A minibinder variant series against a Machinavirus virion structural protein

The starting design was an 87-residue minibinder that lay with its first and third helices against a helical surface of a virion structural protein from an unclassified Machinavirus. All structures and binding effects described here were predicted by computation, not measured in a laboratory.

Target sequence: METNEVLASVTAERDDLDAKLIALSDYRNGSDFNALPEKQQALLLMQLNAMTLYLDVLNMRIDEMEPEAAPPEE

Starting design: SILEALIGLLKFIAKFYKANGDDKEIVRKIEEAVKRAEKAAAEIEASGLSDEEKEKKRIDAVIKSLSEVVPLLMELRKIKQAKRANQ

Modelled complex:
């Protein structure tokens, strides 16, 4: 029965990504970020941007796989 | 360029979140950031600057745009996380 196993796997992936997103965001807000070469600053910010989209997609997948009650609010 | 890549990504994200019915104020702010980034890109390309100077300005524009947008995305994450926790 793969739906329950897939749900667990995607949920674990989402939790791991969320932890990494928070950590990278904390780094972005710390003093070490400003010492990076400017192109590296830009790429890290693009990485944060991409990670938030990825997180949202994983959450949407989880919502589609969970039984129930995620009614759209609009 | 990195700036064109950014503009494409932000346009996709704004469309994605709008279709998803996400926070309209955050989506509007992202759309405004896209317009500012597009204006910056056009001004850079129309300038008489060297390729090196243009690339520096593209990098600066990316940092400026994302320094505004990334906090909005983190705020949206918090909102969505709170909604999920309520159920």
């Amino acid at each position: 029965m793969e739906t329950n196993e897939v749900l667990a796997s995607v949920t674990a992936e989402r939790d791991d990504l969320d932890a990494k997103l928070i950590a990278l965001s904390d780094y972005r807000n710390g003093s070490d970020f400003n010492a990076l070469p400017e192109k590296q600053q830009a790429l890290l910010l693009m990485q944060l941007n991409a990670m938030t989209l990825y997180l949202d997609v994983l959450n949407m997948r989880i919502d589609e796989m969970e039984p129930e009650a995620a009614p759209p609010e609009e | 360029s990195i700036l064109e890549a950014l503009i494409g990504l932000l346009k996709f994200i704004a469309k994605f979140y709008k279709a998803n019915g996400d926070d309209k104020e955050i989506v509007r702010k992202i759309e405004e950031a896209v317009k500012r980034a597009e204006k910056a890109a056009a001004e850079i390309e129309a300038s008489g600057l060297s390729d090196e100077e243009k690339e520096k300005k593209r990098i600066d524009a990316v940092i400026k745009s994302l320094s505004e947008v990334v906090p909005l995305l983190m705020e949206l994450r918090k909102i969505k996380q709170a909604k999920r926790a309520n159920q």

Helix 3 supplied most of the interface. It ran from target E38 and K39, past target L45, M46 and N49, to the acidic target residues D18, D56 and D63. Helix 1 lay alongside it, reaching from target L43 to target M60. Each step altered the running best, initially the starting design, and was compared with it. All replacements were in the binder.

Step 1. V62M/R77K changed two sites in helix 3. V62 had rested against target A42 and M46, while R77 had formed a salt bridge with target D18 and touched target I22 and L55. Predicted affinity was lower, and the pair was dropped. The variant could not be placed reliably on the target, and neither replacement could be blamed individually.

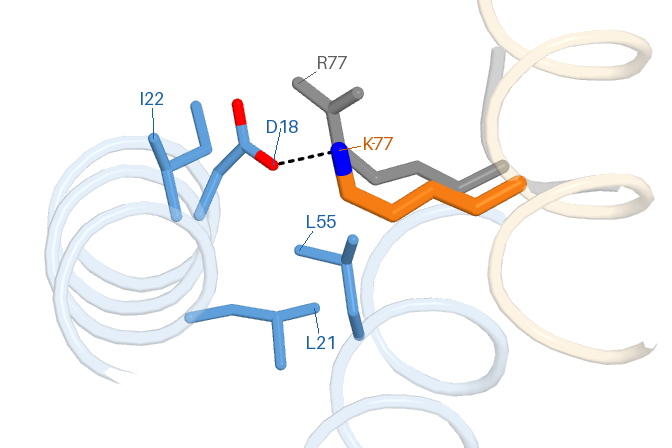
R77K beside target D18, I22 and L55, with the old side chain in gray, the new one in orange and target residues in blue. Only one of the repeated predictions is pictured each time, with dashes for its possible hydrogen bonds; the text counts only contacts that most of the models share.

Step 2. R84D reversed a charge near the end of helix 3, where arginine had paired with target D63 and hydrogen-bonded to target N59, close to the like-charged target R14. The variant was a poorer predicted binder and was set aside. Its bound position was uncertain, but aspartate may have been repelled by target D63.

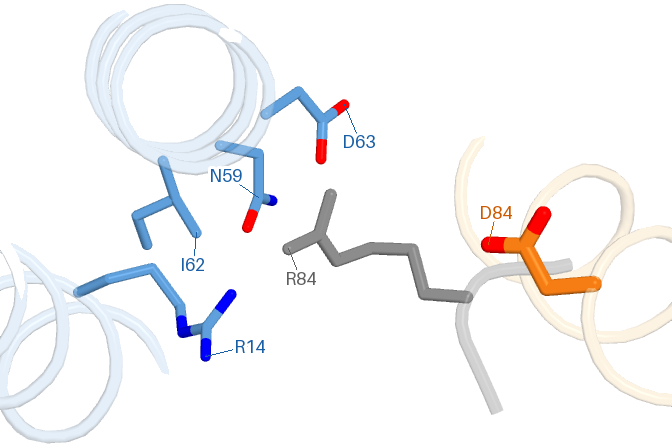
R84D, overlaid on the earlier design's pose, near target R14, N59 and D63.

Step 3. M74Y put an aromatic ring in helix 3 where methionine had contacted target L21 and S25. This was computed to be unfavorable, so M74 stayed. No dependable model of the complex emerged; the rigid ring perhaps fitted less readily than a flexible methionine.

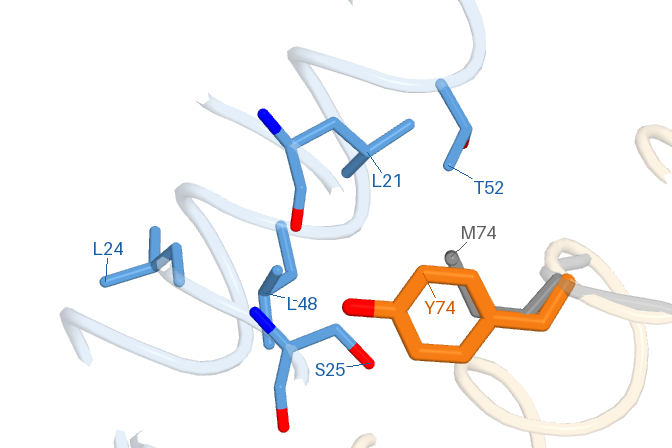
M74Y, overlaid on the earlier design's pose, near target L21, S25 and L48.

Step 4. L66D placed an acid in the middle of helix 3, where leucine had lain against target L45, M46 and N49. Predicted affinity was higher, and the variant became the running best. D66 still touched target L45 and M46, and added hydrogen bonds to target N49 and the backbone of target M46. These polar contacts probably offset the usual cost of burying a carboxylate, although neighboring contacts shifted too.

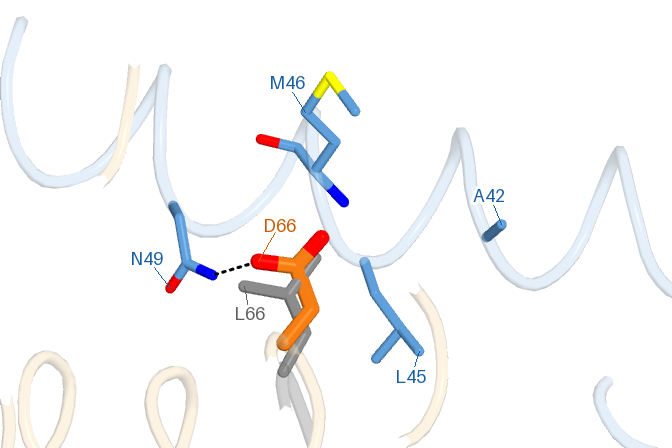
L66D among target L45, M46 and N49.

Step 5. R84E replaced the helix 3 arginine that now sat against target N59, near target R14. The variant was expected to be a much weaker binder and was discarded. It yielded no trustworthy bound structure. Together with step 2, this suggested that the site disfavored an acid of either length, despite the nearby target arginine.

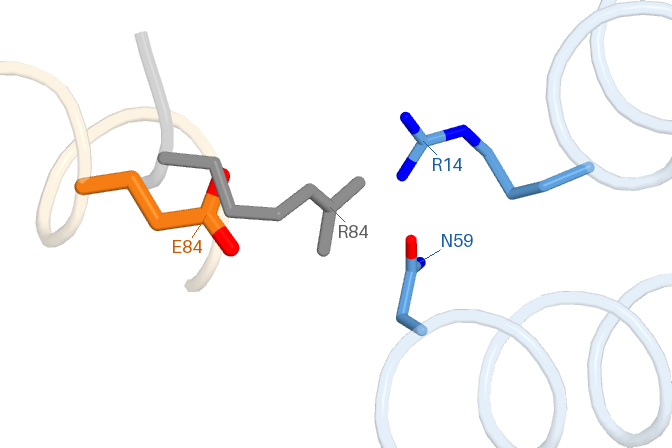
R84E, overlaid on the earlier design's pose, near target R14 and N59.

Step 6. F16R exchanged a helix 1 phenylalanine that had covered target L53, D56, V57 and M60. The replacement was computed to be favorable and was carried forward. R16 only grazed target M60, so its own contacts did not explain the gain. Helix 1 may have settled differently, since binder I2 and L6 gained contact with target M46, and binder L9 with target N49.

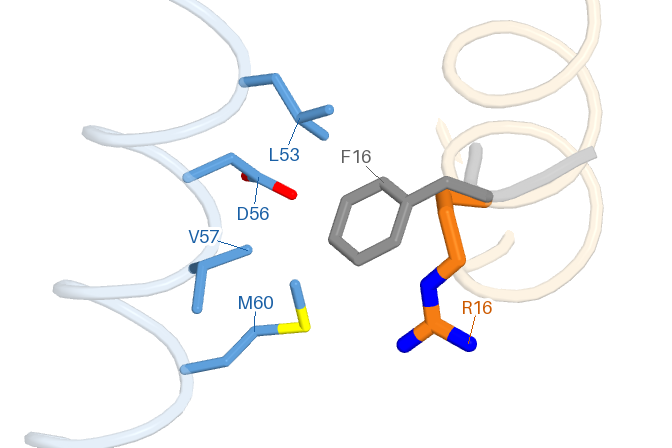
F16R facing target L53, D56, V57 and M60.

Step 7. D60I/L73F altered helix 3 at D60, which had been close to the like-charged target E38, and at L73, which had touched target N49 and T52. Predicted affinity was far lower, and neither was kept. The binding geometry was unresolved. Crowding by the larger F73 was plausible, but the two replacements were not tested separately.

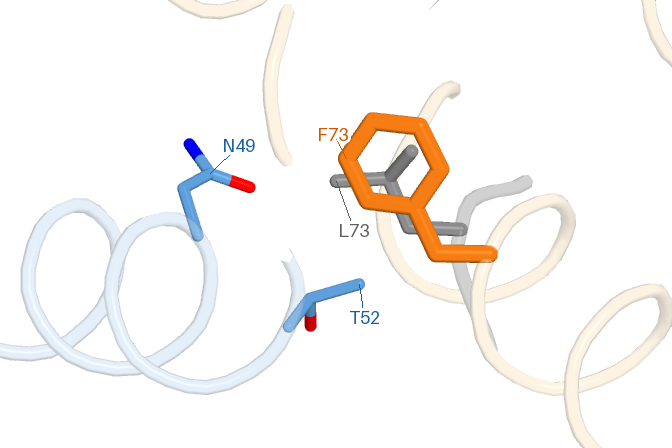
L73F beside target N49 and T52.

Step 8. D66N removed the charge from the helix 3 aspartate that touched target L45 and hydrogen-bonded to target N49. The variant was a much poorer predicted binder, and D66 remained. With no reliable placement on the target, there were no contacts to explain so large an effect from so similar a side chain.

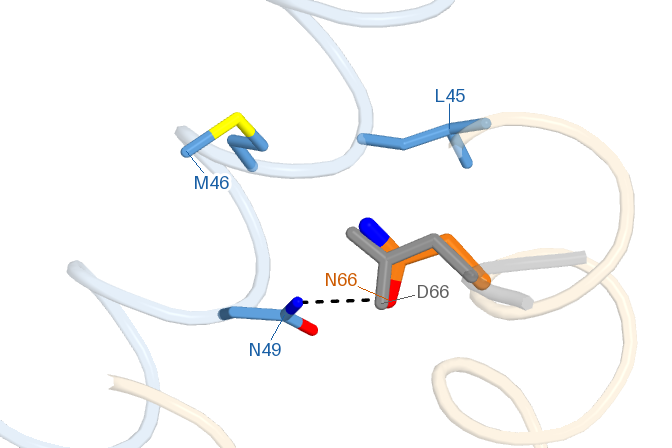
D66N near target L45, M46 and N49.

Step 9. D60R reversed the charge of the helix 3 aspartate next to target E38. It was expected to enhance affinity and entered the running best. R60 lay against target E38 and formed a salt bridge with it, while binder I63 regained contact with target L45. Turning a repulsion into an attraction was the likely reason.

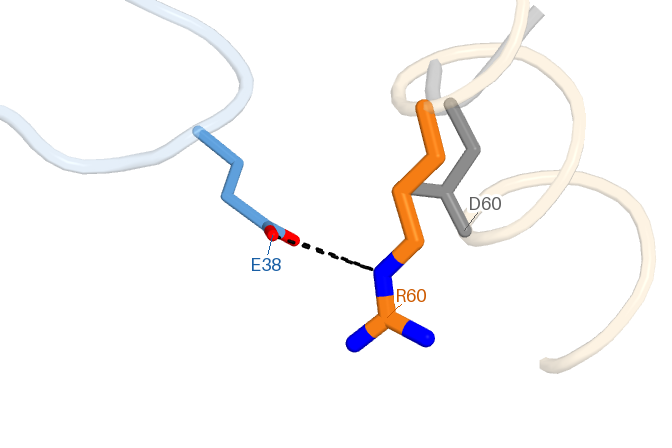
D60R opposite target E38.

Step 10. P71D replaced a helix 3 proline that had made no consistent contact with the target. The result was a better predicted binder, and D71 was retained. The aspartate formed a salt bridge with target R28, which probably contributed. Removing proline, which interrupts helical hydrogen bonding, may also have helped.

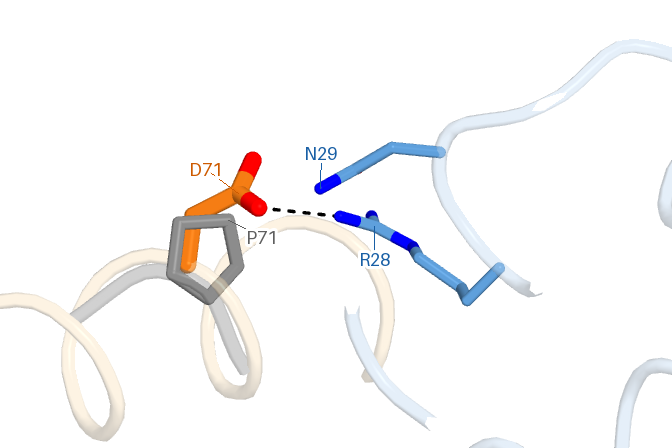
P71D near target R28 and N29.

Step 11. L6S/Y17M changed helix 1, where L6 had touched target M46 and Y17 had leaned on and hydrogen-bonded to target D56. Predicted affinity was higher, and both were carried forward. S6 stayed against target M46, whereas M17 scarcely reached target D56. Binder L9 gained contact with target N49 and A50, and binder L10 with target N49. A closer seating of this stretch of helix may have been responsible, but neither replacement could be credited alone.

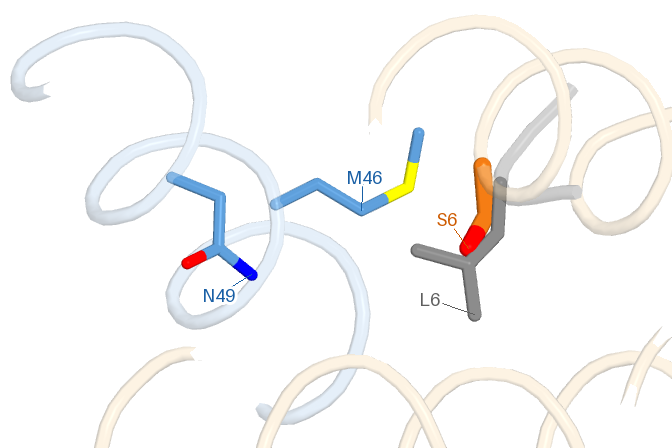
L6S beside target M46 and N49.

Step 12. D66L restored the starting leucine in place of an aspartate that contacted target L45 and M46 and hydrogen-bonded to target N49. This was computed to be strongly unfavorable, and the running best was unchanged. L66 still met target L45 and M46 but lacked the hydrogen bonds. As in step 4, nonpolar contact alone seemed to serve this site less well.

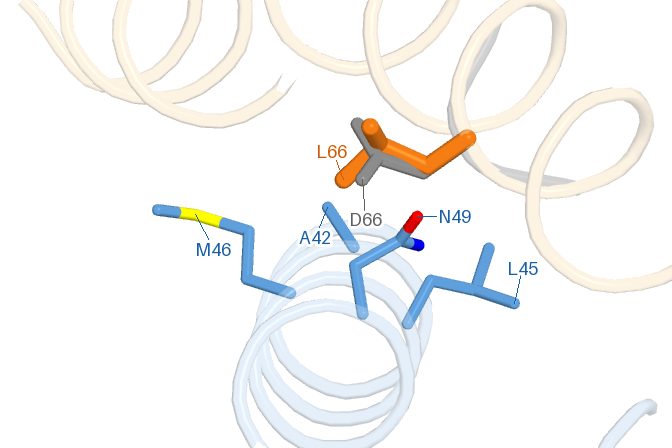
D66L among target A42, L45, M46 and N49.

Step 13. D66N was applied again, now with the replacements from steps 9 to 11 present and with D66 touching target L45 and M46 and bonding to target N49. Predicted affinity was about the same, and D66 was kept. N66 preserved all of these contacts. Hydrogen bonding thus appeared to matter more than charge in this background, although step 8 showed that the tolerance was not general.

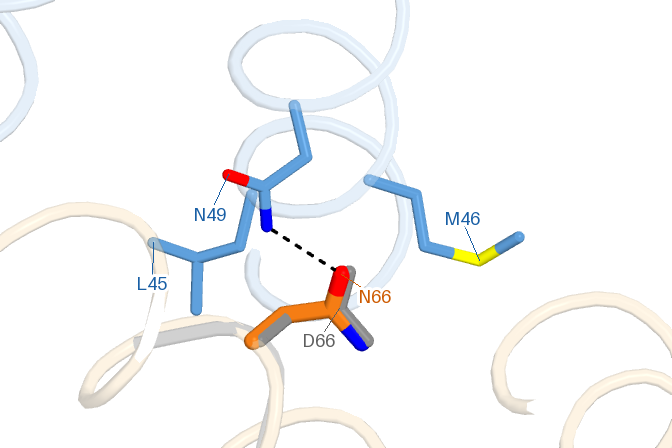
D66N beside target L45, M46 and N49.

Step 14. L9V shortened a helix 1 side chain that had touched target M46, N49 and A50. The replacement was computed to be roughly neutral and was not adopted. V9 had no persistent contact with the target, which suggested that the leucine's contacts contributed little.

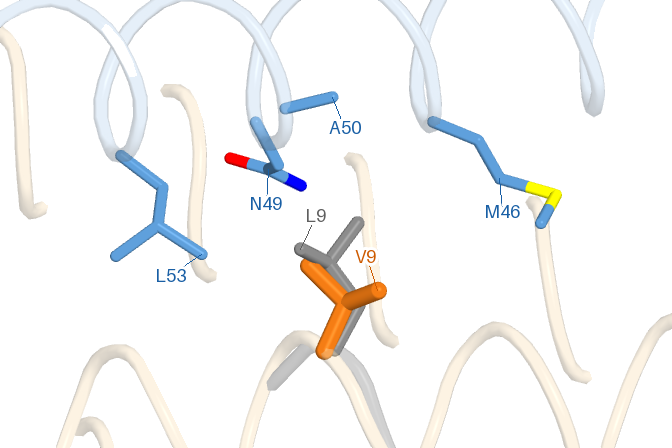
L9V near target M46, N49 and A50.

Step 15. V70I enlarged a helix 3 residue that had rested on target L48. The variant was a comparable predicted binder, so V70 stayed. I70 reached target N49 as well as target L48; the extra carbon was apparently accommodated without benefit.

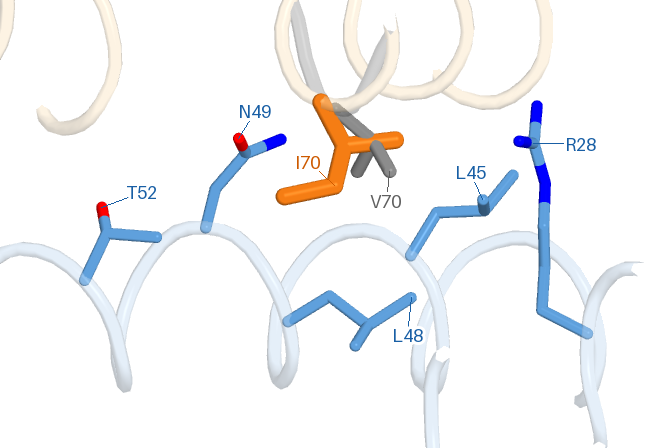
V70I among target L45, L48 and N49.

Step 16. A5K/R16F changed two helix 1 residues. A5 had only brushed target M46, while R16 by now touched target L53 and M60 and formed a salt bridge with target D56. The variant was expected to be a stronger binder and became the running best. K5 remained marginal to the interface, and F16 spread over target L53, D56, V57 and M60. The ring may have suited this largely nonpolar patch, but A5K accompanied it and step 6 had favored the opposite exchange, so any advantage probably depended on context.

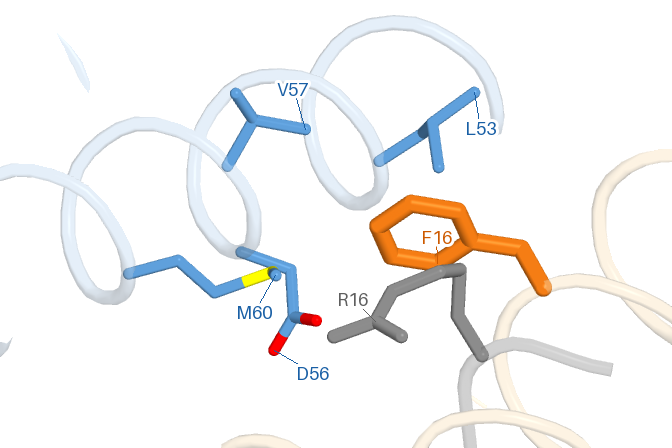
R16F against target L53, D56, V57 and M60.

Step 17. E55Q neutralized a helix 3 glutamate that had no lasting contact with the target. Predicted affinity was essentially unchanged, and E55 was retained. Q55 did not engage the target either, consistent with a position outside the interface.

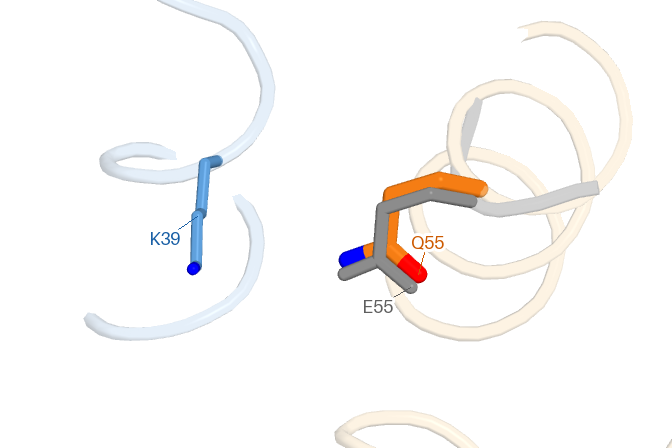
E55Q with target K39.

Step 18. F16K/V69N replaced the helix 1 ring lying across target L53, D56, V57 and M60, and a helix 3 valine touching target N49. The pair was expected to reduce affinity and was not kept. K16 formed a salt bridge with target D56 and still touched target L53, but no longer reached target V57 or M60. N69 hydrogen-bonded to target N49. The new polar bonds may not have repaid the lost nonpolar contact and the cost of shedding water, though the two effects could not be separated.

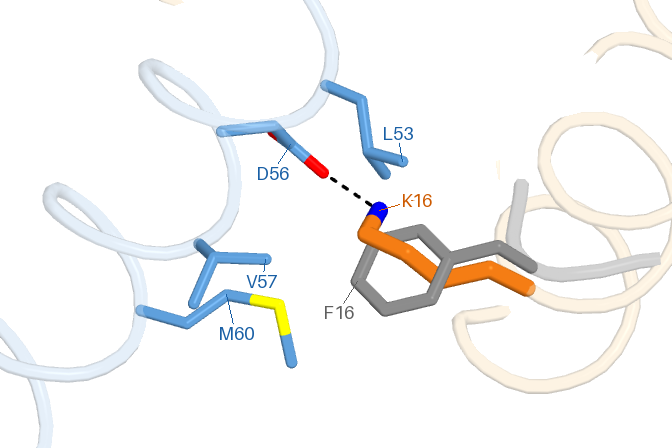
F16K near target L53, D56, V57 and M60.

The best design overall came from step 16. It differed from the start by A5K/L6S/Y17M/D60R/L66D/P71D and was a far better predicted binder, with a confidently modelled interface.

Final design: SILEKSIGLLKFIAKFMKANGDDKEIVRKIEEAVKRAEKAAAEIEASGLSDEEKEKKRIRAVIKSDSEVVDLLMELRKIKQAKRANQ

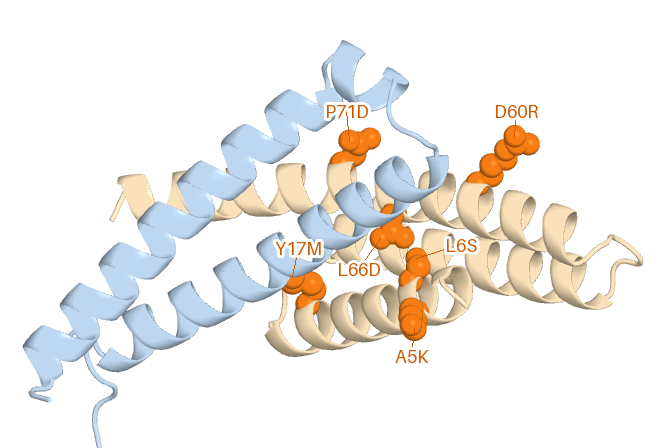
The whole final complex, with the target in pale blue, the binder in pale orange and side chains that differ from the start as orange spheres.

Against this target, the predictions favored a mostly nonpolar helical face with a polar residue at its center. Binder I59, V62, I63, V69, V70, L73 and M74 lined helix 3, supported by I2, F12, I13 and F16 on helix 1. Binder position 66 did best with a small side chain able to hydrogen-bond to target N49. Aspartate was the dependable choice, whereas asparagine matched it in only one of two backgrounds.

Around this core, the predictions favored complementary charges: arginine at binder position 60 for target E38, and aspartate at 71 for target R28. Binder R77, K80 and R84 paired with target D18, D56 and D63, respectively. Binder positions 9, 55 and 70 tolerated conservative replacements, and the preference at 16 appeared to depend on its surroundings. The predictions argued against leucine at 66, tyrosine at 74 and an acid at 84, and against V62M/R77K, D60I/L73F and F16K/V69N as pairs.